User: The target is a Chloroflexota ribonuclease P protein component, part of the enzyme that trims precursor tRNAs.

Target sequence: MRGEQYLTKNKQYEAVYHNGNYQAGKELVFRILPNGLDFSRCGIVVSRNVGKAVVRNKVKRRVREILGKITLHPGFDIVVIARASAAEAKYSEIKKTAEDILLRAGLLAGEYEGSSSKTD

Starting antibody Fv: VH: QVQLVQSGPEVKKPGASVKVSCKASGYTFDNYDLSWVRQAPGQGLEWLGWIIVEIDKANYAQKFQGRVTMTTDTSTSTASMELRSLRSDDTAVYYCARTTNLKKGKGLQGSHAGLDPWGQGTLVTVSS VL: DIQMTQSPVSLSASVGDRVTITCRASQSIKKYLNWYQQKPGRAPKLLIYYASKLHTGGPSRFSGRGSETEFSLTISSLQPEDFATYYCQQSYTVPPTFGQGTKLEIK

Where does the antibody sit?

Expert: It covers the target helix bearing Y17 and H18, the strands carrying Y22, R31 and I81, and loop residues S47, R48 and R83. Numbering is sequential along each chain, without an antibody scheme. All structures and effects here come from comparing computed models, not from measurement.

User: What does heavy-chain D33G+V53P do?

Expert: D33 forms a salt bridge with target R31, and the V53 backbone hydrogen-bonds to target R48. The design is predicted to bind much more weakly, with no reliable placement on the target. Glycine removes the charge and proline may distort CDR-H2, but their effects cannot be separated.

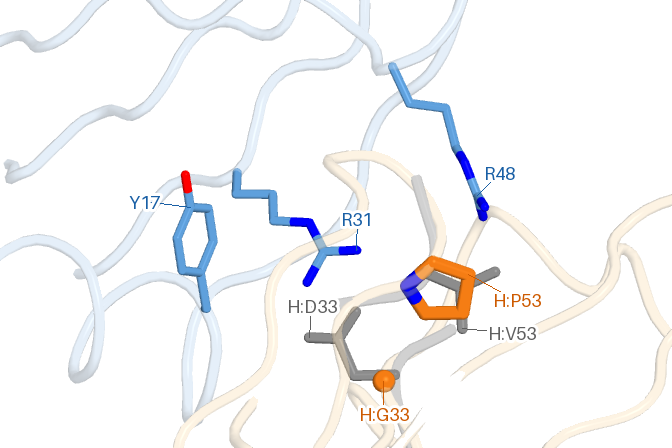
Heavy-chain D33G+V53P is overlaid on the earlier pose near target Y17, R31 and R48, with old side chains gray, new ones orange and target residues blue. These views use one predicted model apiece and draw its polar contacts as dashes; the text goes by what most predictions agree on, which may be fewer bonds.

User: And heavy-chain D33L+I55P?

Expert: D33 pairs with target R31, while I55 rests against target Y17 and I81. These mutations are predicted to weaken binding greatly, and the pose is uncertain. Losing a salt bridge and a hydrophobic contact together is a plausible cause.

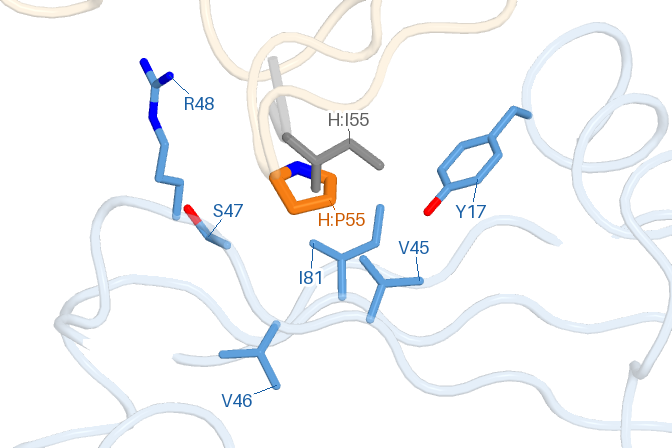
Heavy-chain I55P is shown among target Y17, V45 and I81.

User: What about heavy-chain H112N + light-chain V94T?

Expert: H112 has no consistent target contact, and V94 lies against target H18. This design is predicted to bind more tightly and becomes the parent sequence, the base for further mutations. Heavy-chain N112 hydrogen-bonds to the target H18 backbone, light-chain T94 grazes target E14 and H18, and the light-chain Y92 backbone gains a hydrogen bond to target N19. Better polar pairing along the helix may explain the gain, though neither mutation is tested alone.

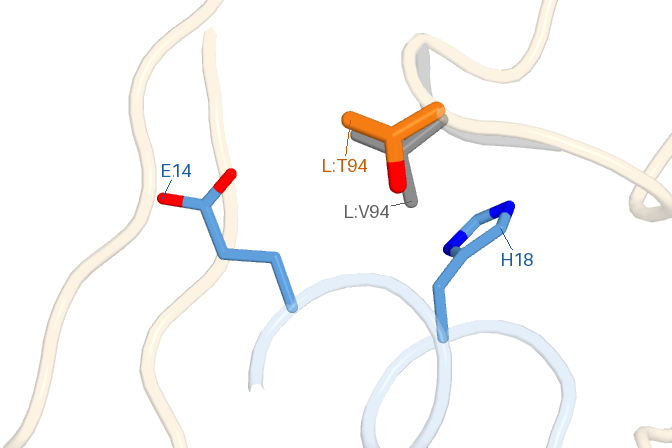
Light-chain V94T appears beside target E14 and H18, with the old binder overlaid on the new pose.

User: How does heavy-chain I55P+G107L fare?

Expert: I55 nestles among target Y17, V45 and I81, and G107 shares a backbone hydrogen bond with target R104. The pair is predicted to weaken binding sharply. No dependable pose emerges, perhaps because both mutations restrict the shapes their loops can take.

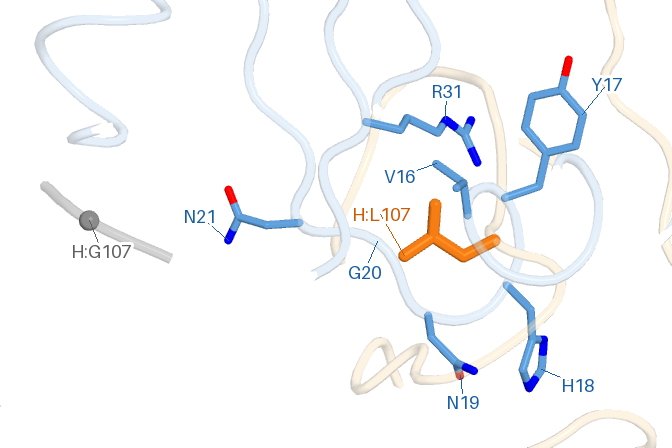
Heavy-chain G107L is overlaid on the earlier pose near target Y17, H18 and N21.

User: What happens with heavy-chain E54R+G107S?

Expert: E54 forms a salt bridge with target R83, touches target I81 and makes backbone hydrogen bonds with target S47 and R48. G107 bonds to the target R104 backbone. The design is predicted to bind far more weakly and has no settled pose. Reversing a charge beside target arginines is a likely cost, though the serine may contribute.

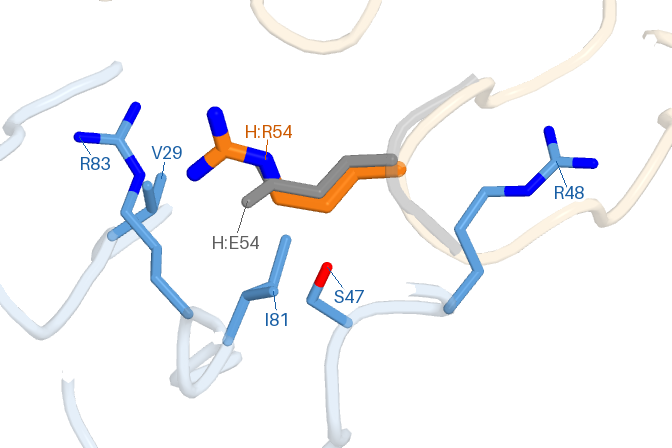
Heavy-chain E54R is overlaid on the earlier pose near target S47, R48 and R83.

User: And heavy-chain L108M alone?

Expert: L108, in CDR-H3, contacts target N21, I32, F76 and A105. The mutation is predicted to weaken binding. Methionine keeps those neighbours and adds target P34 and L107, so the contacts do not explain the loss.

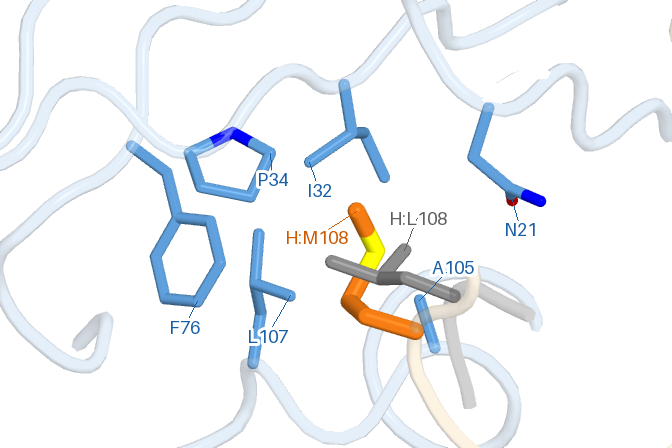
Heavy-chain L108M is shown with target I32, P34, F76 and L107.

User: What about heavy-chain L108Q+G110D?

Expert: L108 occupies that same largely hydrophobic patch, while G110 has no regular partner. This design is predicted to bind more weakly. Q108 only brushes target N21, and D110 finds no lasting contact. A polar amide probably suits the patch poorly, although replacing the flexible glycine could also matter.

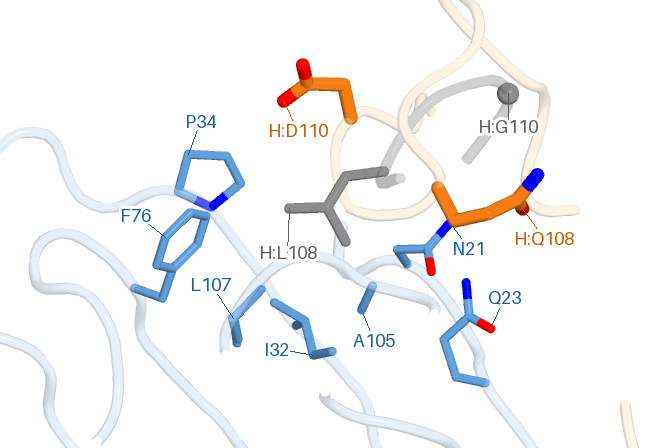
Heavy-chain L108Q+G110D appears with target N21, I32 and F76.

User: What does heavy-chain E54T + light-chain Y92H do?

Expert: E54 engages target S47, R48, I81 and R83, and the Y92 backbone bonds to target N19. The mutations are predicted to weaken binding greatly, leaving the new contacts unclear. Threonine cannot replace the salt bridge to target R83, which may be part of the reason.

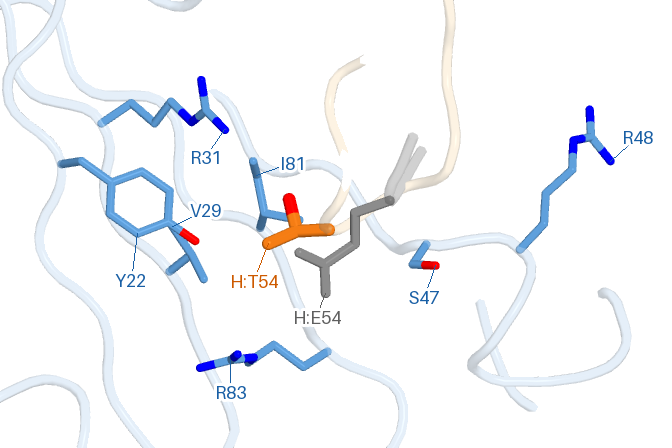
Heavy-chain E54T is shown near target S47, I81 and R83.

User: And heavy-chain I55M+L108Q?

Expert: I55 sits against target Y17, V45 and I81, and L108 against the patch around target F76. The design is predicted to bind much more weakly, without a trustworthy pose. Altering two hydrophobic contacts at once may leave too little to hold the antibody in place.

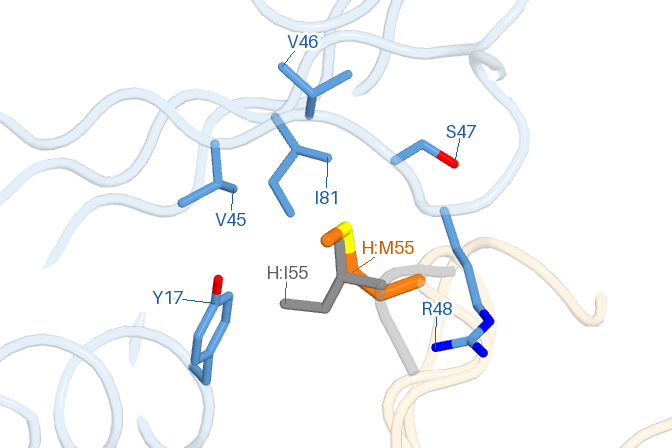
Heavy-chain I55M appears among target Y17, V45 and I81.

User: How does heavy-chain N59I+N101R fare?

Expert: N59 touches target E14, and N101 touches target Y22. The pair is predicted to strengthen binding and joins the parent sequence. Both new residues keep those partners, but R101 lies near the similarly charged target R31. Heavy-chain G107 also loses its bond to target R104, and heavy-chain L108 its contact with target I32. The new side chains may pack better, but the contacts give no clear explanation.

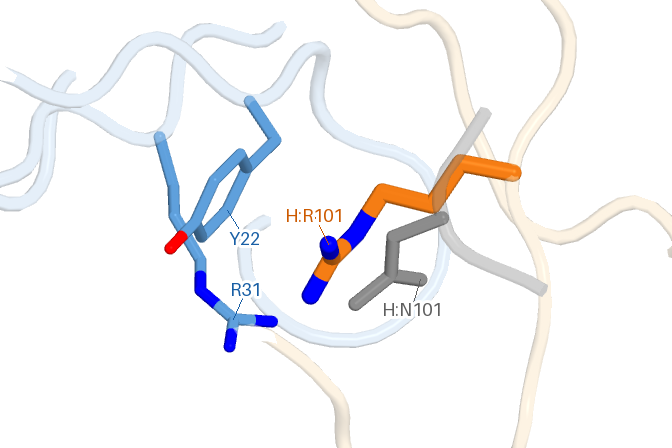
Heavy-chain N101R is shown by target Y22 and R31, with the old binder overlaid on the new pose.

User: What about heavy-chain E54Y + light-chain Y92S?

Expert: E54 contacts target S47, I81 and R83, while Y92 retains its backbone bond to target N19. This design is predicted to bind far more weakly, and its placement is unresolved. As with arginine and threonine, losing the acid opposite target R83 is a reasonable suspect, though each comes with a second mutation.

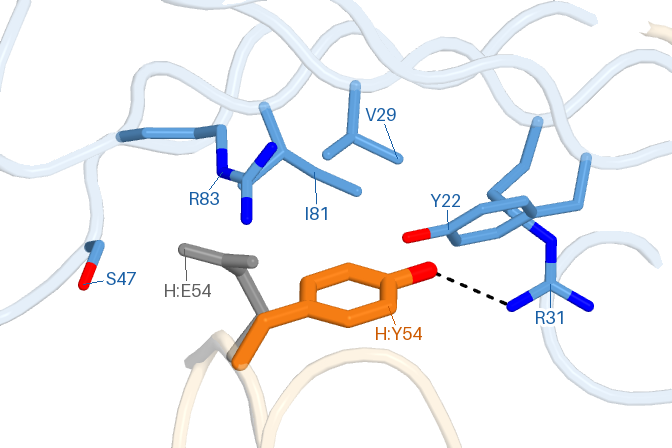
Heavy-chain E54Y appears near target S47, I81 and R83.

User: And heavy-chain I59Y?

Expert: I59, in CDR-H2, rests on target E14. The design is predicted to bind more tightly and becomes the parent sequence. Tyrosine spans target N10, E14 and Y17, suggesting that its broad ring covers the helix face better. Light-chain T94 also settles against target E14, while heavy-chain K57 leaves target Y17 and heavy-chain N112 loses a hydrogen bond to the target H18 backbone.

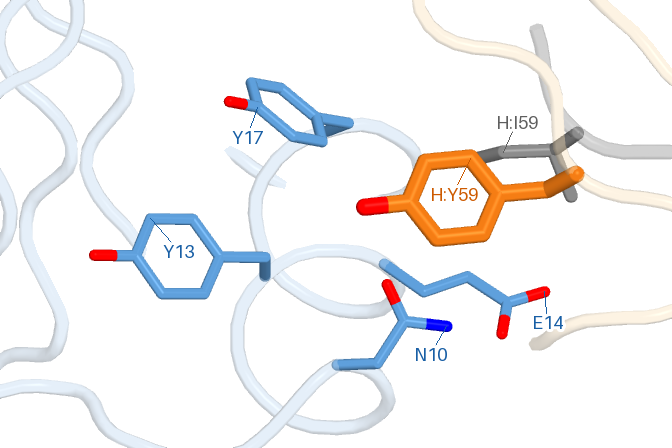
Heavy-chain I59Y is shown with target N10, Y13, E14 and Y17.

User: What does heavy-chain D56W+S111R do?

Expert: D56 lies against target R48 and forms a salt bridge with it, while S111 skims target H18, N19 and G20. Predicted binding is about the same, so the parent sequence stays. W56 touches target R48 without the charge pairing, and R111 hydrogen-bonds to target N19. CDR-H3 gains contacts with target N21 and Y22, but heavy-chain E54 and T72 lose hydrogen bonds to target R48, so gains and losses may cancel.

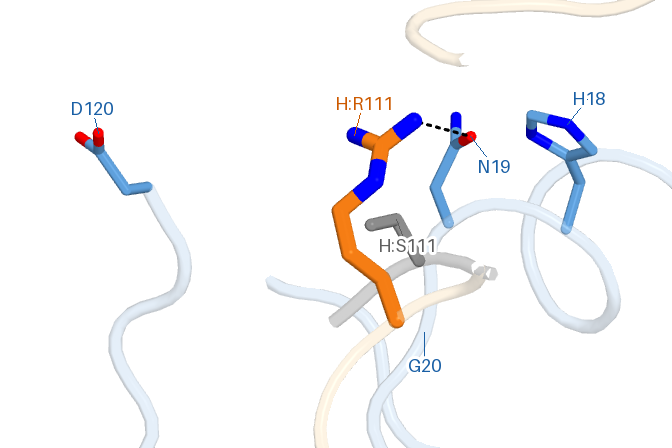
Heavy-chain S111R appears beside target H18, N19 and G20.

User: What happens with heavy-chain L108M+Q109Y?

Expert: L108 now touches target F76, and the Q109 backbone bonds to target N21. The design is predicted to bind about as tightly and is not carried forward. M108 shifts to target N21, Q23 and A105, while Y109 meets target Y22 through packing and a backbone hydrogen bond. Heavy-chain K104 and S111 also gain hydrogen bonds. These additions may offset a cost of methionine, though the parent sequence has changed since its earlier test.

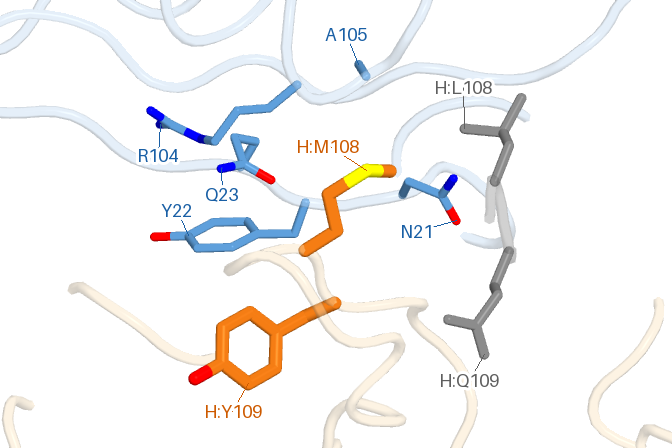
Heavy-chain L108M+Q109Y is shown near target N21, Y22 and Q23, with the old binder overlaid on the new pose.

User: And heavy-chain I55Y+Y59T?

Expert: I55 contacts target Y17, V45 and I81, and Y59 covers target N10, E14 and Y17. The mutations are predicted to weaken binding severely, with no convincing pose. Tyrosine may fit the isoleucine's niche poorly, while threonine is probably too short to cover the helix.

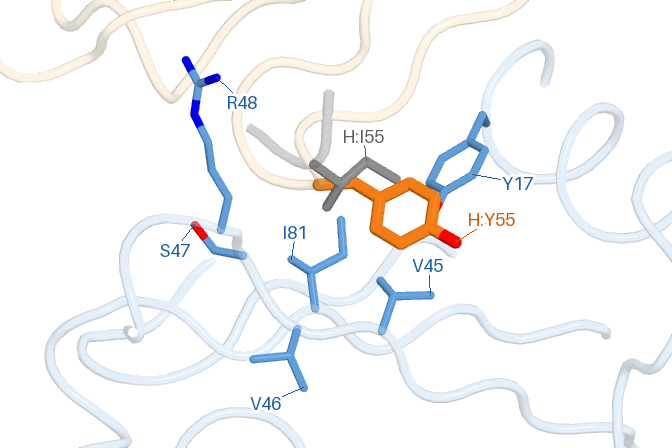
Heavy-chain I55Y appears among target Y17, V45 and I81.

User: What about heavy-chain I52F+N112D?

Expert: I52 leans on target Y17, and N112 holds target H18 through packing and hydrogen bonds. This design is predicted to bind much more weakly. F52 still contacts target Y17, but D112 only grazes target H18 and Y22. Losing the amide's hydrogen-bond donor may loosen that contact, although the bulkier phenylalanine could share the blame.

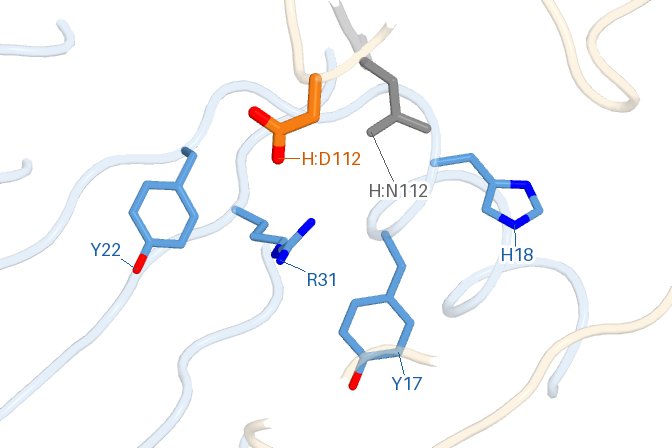
Heavy-chain N112D is shown with target Y17, H18, Y22 and R31.

User: Which design comes out best overall?

Expert: It carries heavy-chain N59Y+N101R+H112N and light-chain V94T, and is predicted to bind far more tightly than the starting antibody.

Its sequence: VH: QVQLVQSGPEVKKPGASVKVSCKASGYTFDNYDLSWVRQAPGQGLEWLGWIIVEIDKAYYAQKFQGRVTMTTDTSTSTASMELRSLRSDDTAVYYCARTTRLKKGKGLQGSNAGLDPWGQGTLVTVSS VL: DIQMTQSPVSLSASVGDRVTITCRASQSIKKYLNWYQQKPGRAPKLLIYYASKLHTGGPSRFSGRGSETEFSLTISSLQPEDFATYYCQQSYTTPPTFGQGTKLEIK

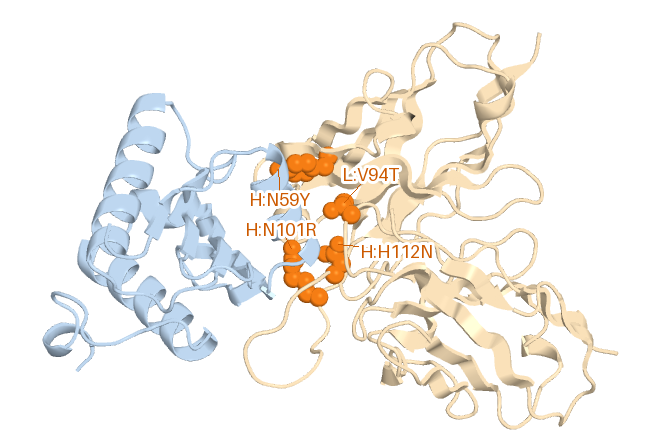
The whole final complex shows the target in pale blue, the binder in pale orange and side chains that differ from the start as orange spheres.

User: What does this target want from a binder?

Expert: The predictions favor acids facing its arginines, particularly heavy-chain E54 at target R83 and heavy-chain D33 at target R31. The salt bridge from heavy-chain D56 to target R48 appears more negotiable. They also favor isoleucine at heavy-chain 52 and 55, against target Y17 and the neighbouring hydrophobic surface. These preferences are inferred from paired mutations.

The clearest isolated gain is tyrosine at heavy-chain 59, across target N10, E14 and Y17. Near target H18, the models favor the neutral polar pair of heavy-chain N112 and light-chain T94. They accommodate heavy-chain R101 against target Y22 and lean toward leucine at heavy-chain 108, by target F76.

The predictions argue against designs that put proline into CDR-H2, remove the acid at heavy-chain 33 or 54, reshape heavy-chain 55, or place glutamine at heavy-chain 108 or aspartate at heavy-chain 112.